# Substitutions in a minibinder against the dioxygenase LigA

The site considered here on LigA, an aromatic ring-opening dioxygenase from Pseudomonadota, posed a problem of mixed chemistry. Much of it consisted of loops in which arginines and aspartates lay among hydrophobic side chains, so a binder had to cover nonpolar surface without leaving buried charges unpaired. No binder described here was made or assayed; all structures and binding effects were predicted.

Target sequence: MSAAKAPYHAHIYYDAASRPRAEEARRNLCEAMAGNDWPHLRFVGSLRDAPAGPHPLPQFEIHFTRDALAEVRAFIAERGLRALIHPLTDDDLADHTTLAEWMGEPLPLDTATLDPPGRNQGVPRFGISDF

Starting binder, 68 residues: SVTEEELKKIEEDLKKTGVKVYGLLVVEEGDMLYVSANLPDNPNFVVEYTFEKINGEWKYLSYVVIKV

Predicted structure:
Amino acid sequence: MSAAKAPYHAHIYYDAASRPRAEEARRNLCEAMAGNDWPHLRFVGSLRDAPAGPHPLPQFEIHFTRDALAEVRAFIAERGLRALIHPLTDDDLADHTTLAEWMGEPLPLDTATLDPPGRNQGVPRFGISDF
Amino acid sequence: SVTEEELKKIEEDLKKTGVKVYGLLVVEEGDMLYVSANLPDNPNFVVEYTFEKINGEWKYLSYVVIKV
Repeated sequence: MSAAKAPYHAHIYYDAASRPRAEEARRNLCEAMAGNDWPHLRFVGSLRDAPAGPHPLPQFEIHFTRDALAEVRAFIAERGLRALIHPLTDDDLADHTTLAEWMGEPLPLDTATLDPPGRNQGVPRFGISDF
Repeated sequence: SVTEEELKKIEEDLKKTGVKVYGLLVVEEGDMLYVSANLPDNPNFVVEYTFEKINGEWKYLSYVVIKV
């Protein structure tokens, strides 16, 4: 199994007070990706100032492979940001619950938005596949 | 800074695509504008359009669909 190339997402949450820190973190991640400093960081999303999907707070997301997990943890921890880190398996609920890692206090996710089993990883929708 | 007039034009252009969306969210960052919207038939997906300010005008660059 494995492992090193397995897809992961992190969601970095913010509120009005922490938004400037999240903005700077996002800019640093974009710069790292553009400069190839983090070759396994595959996507940095824009700030999303309203709830979306299962996420009850504003957040931006990053996509990366398992082999960057330690670097992602360190980056988030150094900035004191609240985050959800999860793999992308074919069980979207498990990804956001039993397989999830929280940095800071966990948030109550809206799990009703999650994909049913068998539709999560590797299933193209809207012309994309999430790895 | 993006103006309301510019945003109305962008919203009108997005309506012409025929994609049903709601909850338009706009984030400006330097010369970049990120305009995203929820997909009502797929609530865990968002479409995000990217524009760049070139010669005083917001020019469409690309879009991505993101699982959030």

A script chose the substitutions. Each design was built on the running best, initially the starting binder, and compared with it.

## V21I, V27S and S36N

This variant was predicted to lose affinity. Binder V27, on strand 1, had packed against target L47, and binder S36, on strand 2, had hydrogen-bonded to target R48, while the binder's loop residue V21 had no steady partner. The variant could not be placed reliably, and no single substitution could be blamed.

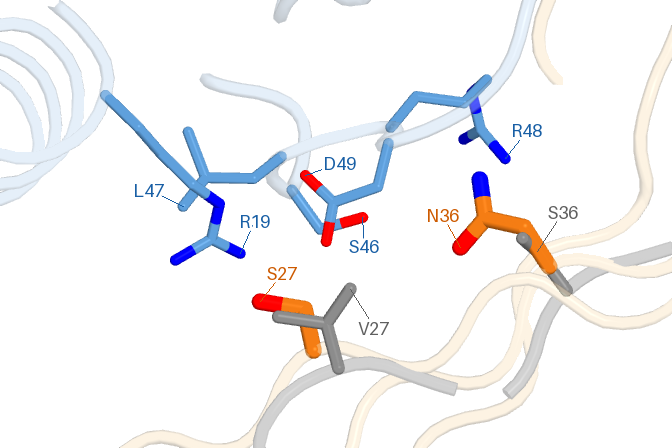
V27S and S36N overlaid on the earlier pose near target L47 and R48, with old side chains gray, new ones orange and target residues blue. These views use one predicted model apiece and draw its polar contacts as dashes; the discussion ignores those that don't recur across predictions.

## V68E

Versus the running best, V68E was predicted to bind worse. The binder's terminal valine had rested on target A52. The new pose was uncertain, but a carboxylate may have been poorly suited to that small nonpolar contact.

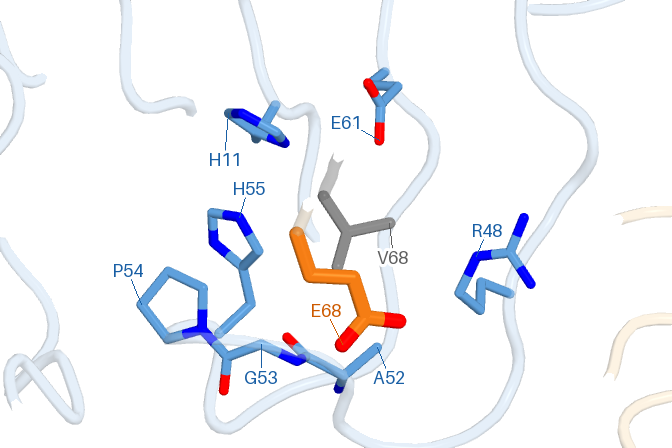
V68E overlaid on the earlier pose near target A52, H55 and E61.

## V27D

With V27D, the binder was expected to hold the target more loosely. No dependable complex emerged. Aspartate is costly to strip of water and was probably a poor replacement for valine against target L47.

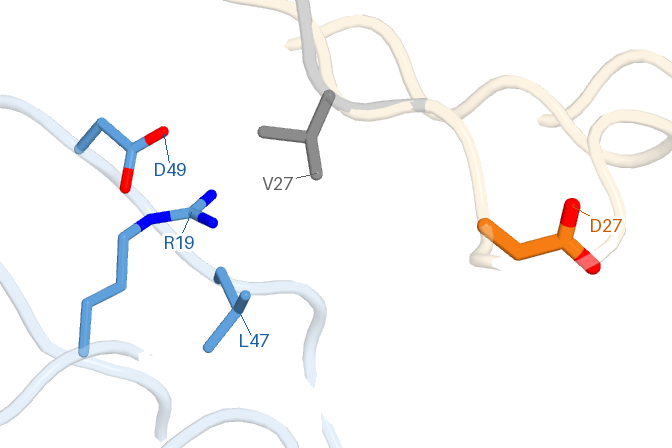
V27D overlaid on the earlier pose near target R19, L47 and D49.

## N44G

In the model, N44G looked like a better binder, and it became the running best. The binder's loop asparagine had packed against target T113 and hydrogen-bonded to its backbone and to target D115. Glycine instead formed a backbone-to-backbone hydrogen bond with T113, while binder V46 lost contact with target R48. Removing the side chain may have let the main chains approach more closely.

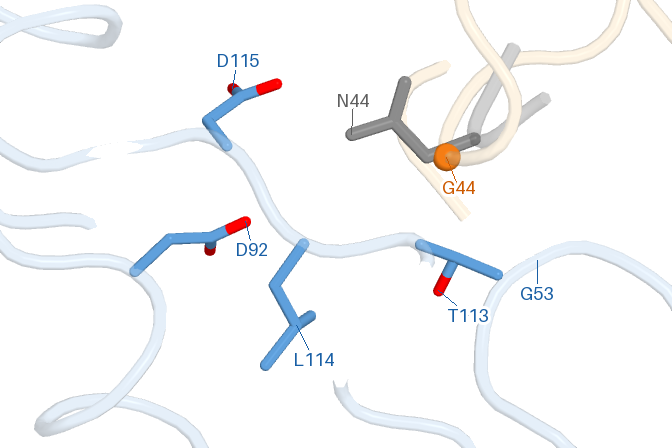
N44G beside target T113, L114 and D115.

## S36N

Taken on its own, S36N appeared to disfavor predicted binding. Asparagine kept the hydrogen bond to target R48 and added one to target S46. However, binder E48 lost its salt bridge with target R48, and binder V64 lost contact with target I128. These losses may have outweighed the local gain.

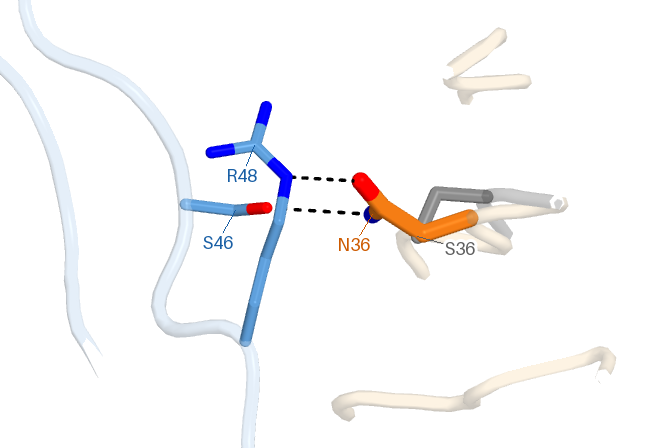
S36N beside target S46 and R48.

## E48D, Y49F and K67R

This variant suffered a large loss of predicted affinity. On binder strand 3, D48 retained the bonds to target S46 and R48, and position 49 still had no steady contact. On strand 4, binder R67 preserved the salt bridges to target D92 and D115 and also met target L88 and N120. It lay near the positive target R125, but so had the lysine in the starting binder. The contacts did not explain the loss.

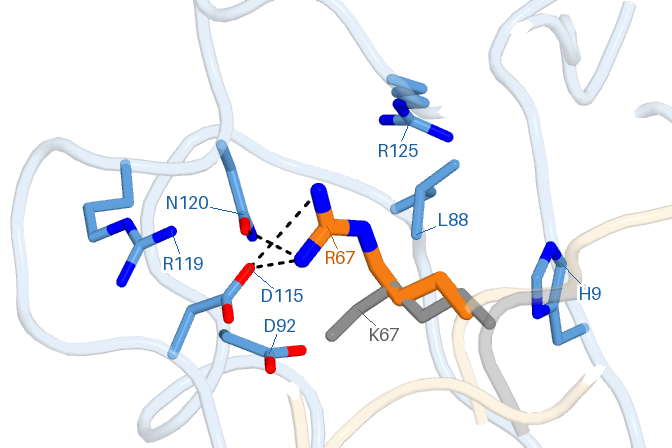
K67R among target L88, D92, D115, N120 and R125.

## S36A

Versus the running best, S36A bound worse in the model. Alanine only grazed target R48, although binder V68 gained contact with that arginine. Loss of the serine's hydrogen bond to R48 was a plausible cause.

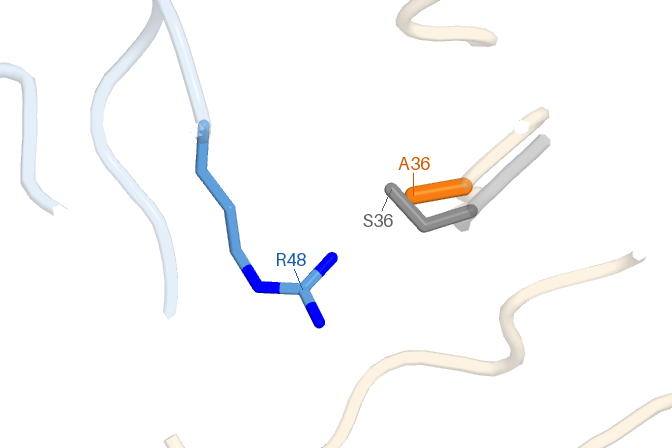
S36A beside target R48.

## E29G, P43T and K67Y

This design was predicted to bind far more loosely. Binder E29 had paired with target R26, binder P43 had rested on target T113, and binder K67 had paired with target D92 and D115. No reliable pose remained. Removing salt bridges from separate parts of the interface was probably costly, though the effects could not be separated.

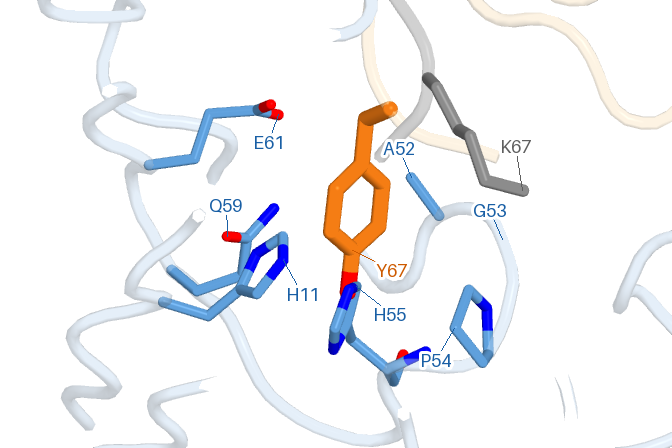
K67Y overlaid on the earlier pose near target H11, H55 and E61.

## L25G, P43N and K67L

Computationally, this variant looked like a much worse binder. Its placement was unresolved. Glycine removed the side chain that had covered target R48 and A50, asparagine replaced the proline against target T113, and leucine could not pair with target D92 or D115. Any of these could have contributed.

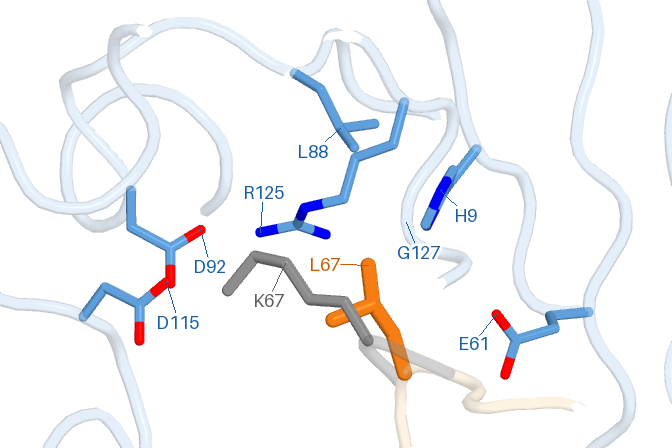
K67L overlaid on the earlier pose near target L88, D92 and D115.

## V27K

By itself, V27K appeared to disfavor modelled binding strongly. In the running best, the valine only brushed target R19, L47 and D49. The variant had no trustworthy pose, but a long cationic side chain may have been unwelcome near R19. Light contact did not mean that the position was free to vary.

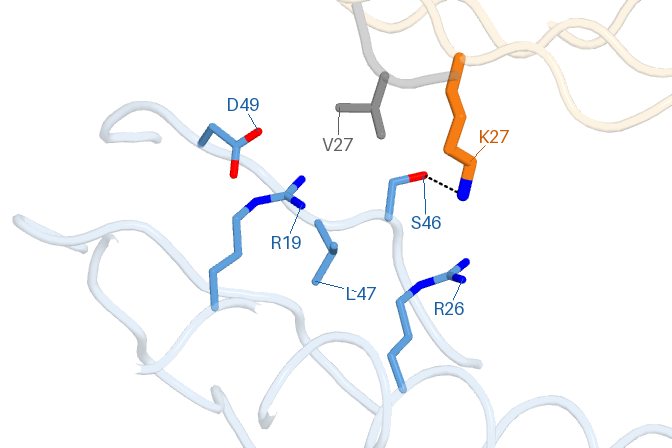
V27K near target R19, L47 and D49.

## V68H

The V68H variant lost much of its predicted affinity. Valine had packed against target A52, and the histidine's contacts could not be assigned. As with glutamate, a larger, more polar side chain may have fitted poorly there.

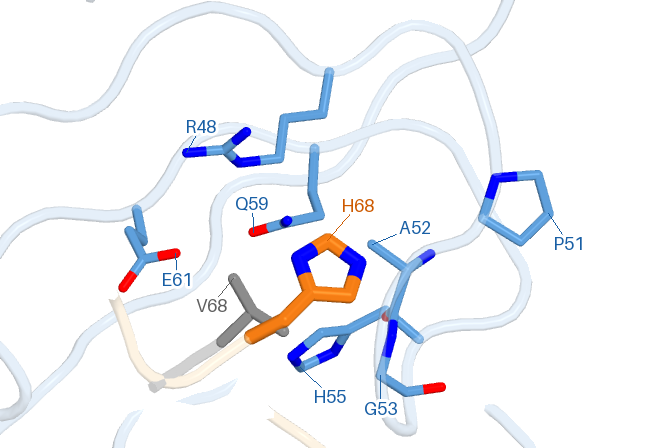
V68H overlaid on the earlier pose near target R48, A52 and H55.

## F45H, V65I and V68I

Versus the running best, this design was computed to bind far worse. Binder F45 had lain against target R125, and binder V68 against target A52. Binder V65 had touched target S129 and F131 and shared a backbone hydrogen bond with S129. Without a settled pose, crowding by the isoleucines could not be distinguished from the effect of a more polar ring.

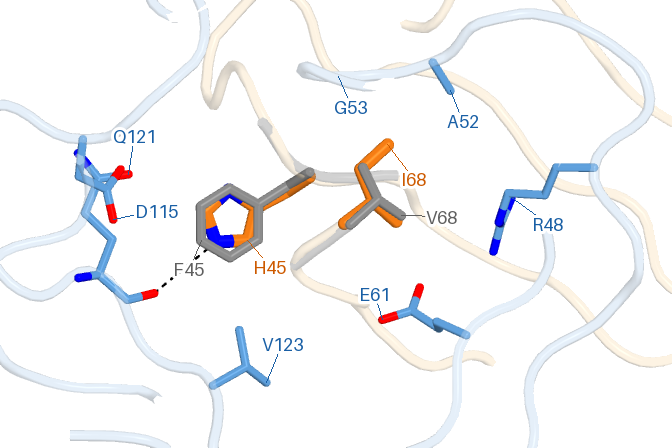
V68I and F45H near target A52, E61, D115 and V123.

## S36N, G44S and I66V

This combination was predicted to bind more tightly and became the running best. Binder N36 hydrogen-bonded to target S46 and R48 and packed against the latter. Binder S44 kept the backbone bond to target T113 and added a hydrogen bond to target D115. Binder V66 touched target E61 as well as the isoleucine's partner, target F43. Elsewhere, binder E48 gained packing against target S46 and a hydrogen bond to its backbone, while binder V68 left target A52.

S36N alone had been unfavorable, but here the salt bridge of binder E48 survived. The asparagine's effect may therefore have depended on context, or the other substitutions may have outweighed it.

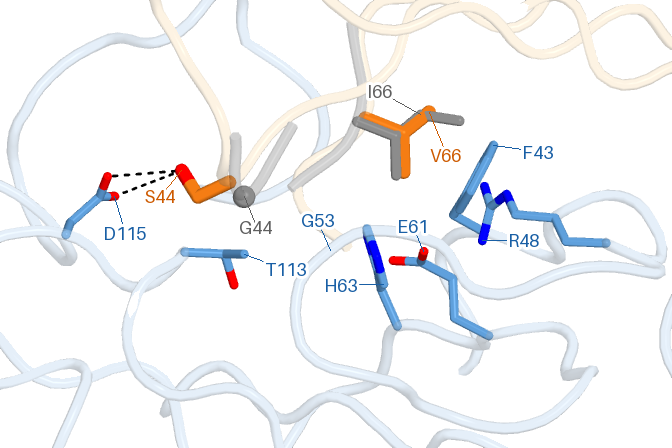
I66V and G44S near target F43, E61, T113 and D115.

## E48W

E48W looked like a far worse binder in the prediction. The glutamate had engaged target S46 through packing and hydrogen bonds and had formed a salt bridge with target R48. The complex was no longer well defined, plausibly because a bulky neutral ring could not reproduce that network.

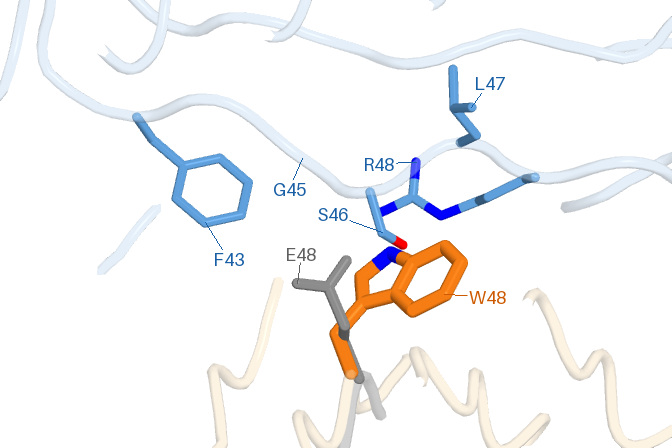
E48W overlaid on the earlier pose near target S46 and R48.

## L25K and V65L

Together, these substitutions appeared to disfavor predicted binding strongly. Binder L25 had packed against target R48 and A50, and binder V65 against target F126. Lysine may have been repelled by R48, or leucine may have fitted badly, but no reliable pose was available to decide.

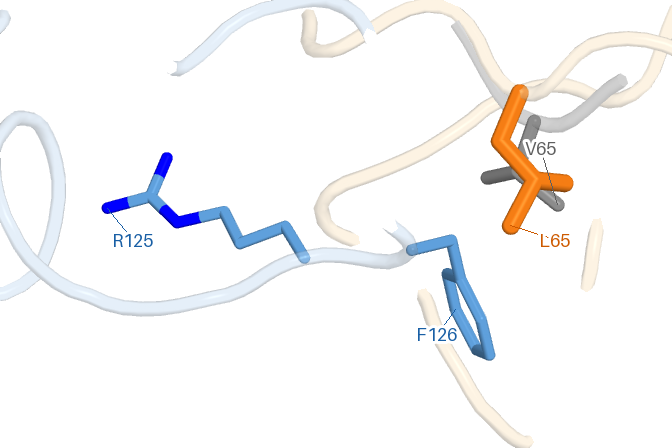
V65L overlaid on the earlier pose near target R125 and F126.

## N36E

The N36E variant showed a steep drop in computed affinity. Asparagine had hydrogen-bonded to target S46 and R48, and the new geometry was uncertain. Although glutamate can pair with arginine, it may have been too long here, or repelled by binder E48, which already engaged that arginine.

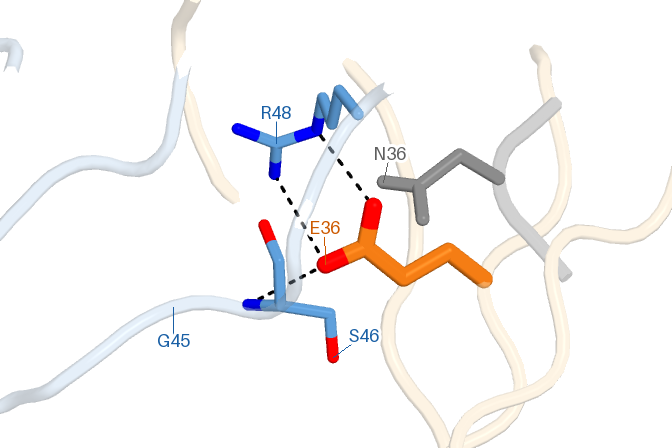
N36E near target G45, S46 and R48.

## F45S

Versus the running best, F45S was expected to bind far worse. The ring, on binder strand 3, had packed against target R125. The variant could not be positioned with confidence; serine probably offered too little surface to replace an aromatic group beside an arginine.

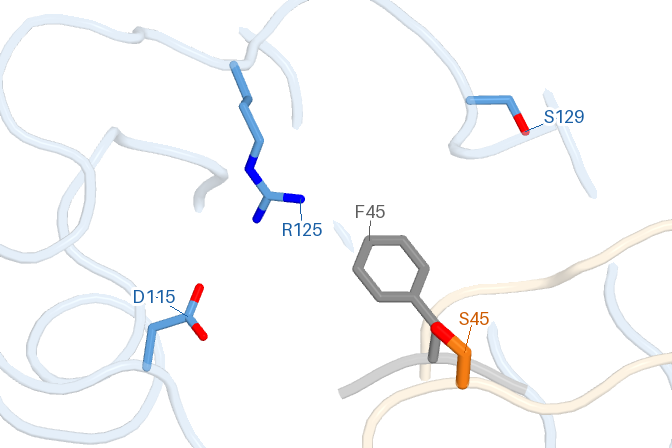
F45S near target D115, R125 and S129.

## V27I, F45Y and V65A

This design was modelled as binding much more loosely. Binder V27 had contacted target L47 and D49, binder F45 target R125, and binder V65 target F126. The changes in size and polarity were individually modest, yet together they left no dependable pose, and their separate costs were unknown.

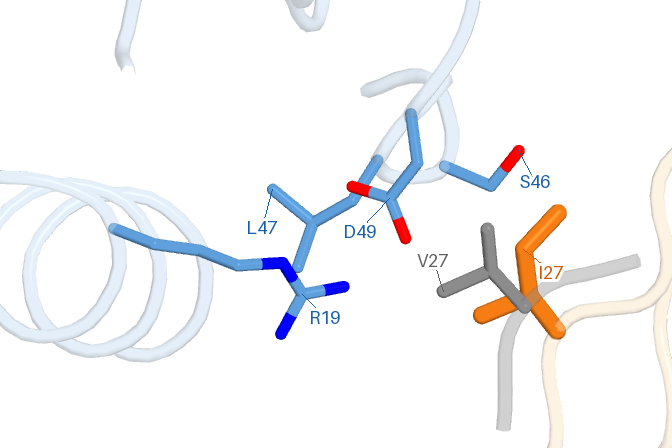
V27I near target R19, L47 and D49.

## V26L and N42S

This variant looked like a better binder in the model, and both substitutions were kept. Binder position 26, on strand 1, had no steady target contact before or after. In the binder's loop, S42 packed against target F126, whereas N42 had no steady partner in the running best. That contact may have helped, although an indirect effect of the leucine could not be excluded.

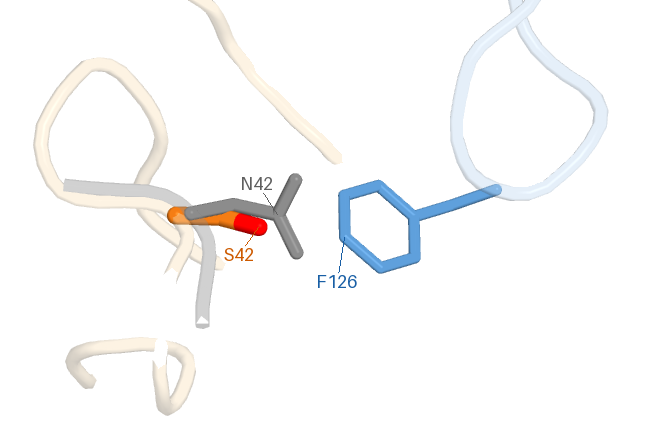
N42S beside target F126.

## V26L, S36N, N42S, N44S and I66V combined

The last design was the overall best. It carried these substitutions relative to the start, had a confidently modelled interface, and was predicted to bind far better than the starting binder.

Final sequence: SVTEEELKKIEEDLKKTGVKVYGLLLVEEGDMLYVNANLPDSPSFVVEYTFEKINGEWKYLSYVVVKV

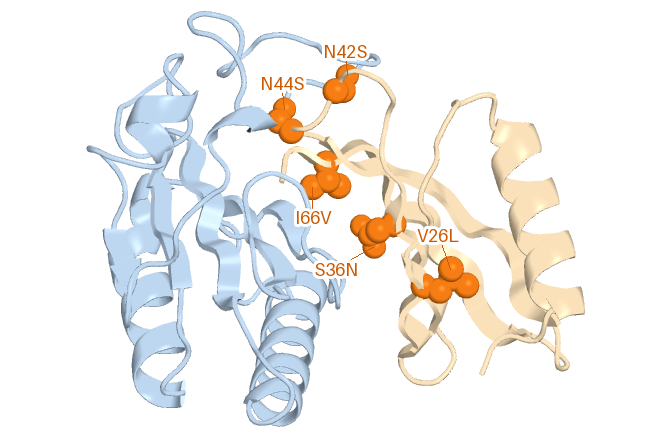
The final complex, with the target pale blue, the binder pale orange and side chains that differ from the start as orange spheres.

The predictions favored a binder with a partner for each of several target charges: glutamate at 48 for target R48 and neighboring S46, lysine at 67 for target D92 and D115, and glutamate at 29 for target R26. Of these, only position 48 was varied alone. Compact polar residues completed the interface, with serine at 42 against target F126, glycine or serine at 44 against the target T113 backbone, and a neutral hydrogen-bonding residue at 36. Asparagine at 36 was favored only alongside binder S44 and V66.

For packing, the predictions favored binder L25 over target R48 and A50, binder V27 against target L47, binder F45 against target R125, and binder valines at 64 to 66 against target F43, F126 and I128. They argued against charge at binder position 27, alanine or glutamate at 36, serine at 45, tryptophan at 48, and larger polar residues in place of valine at 68.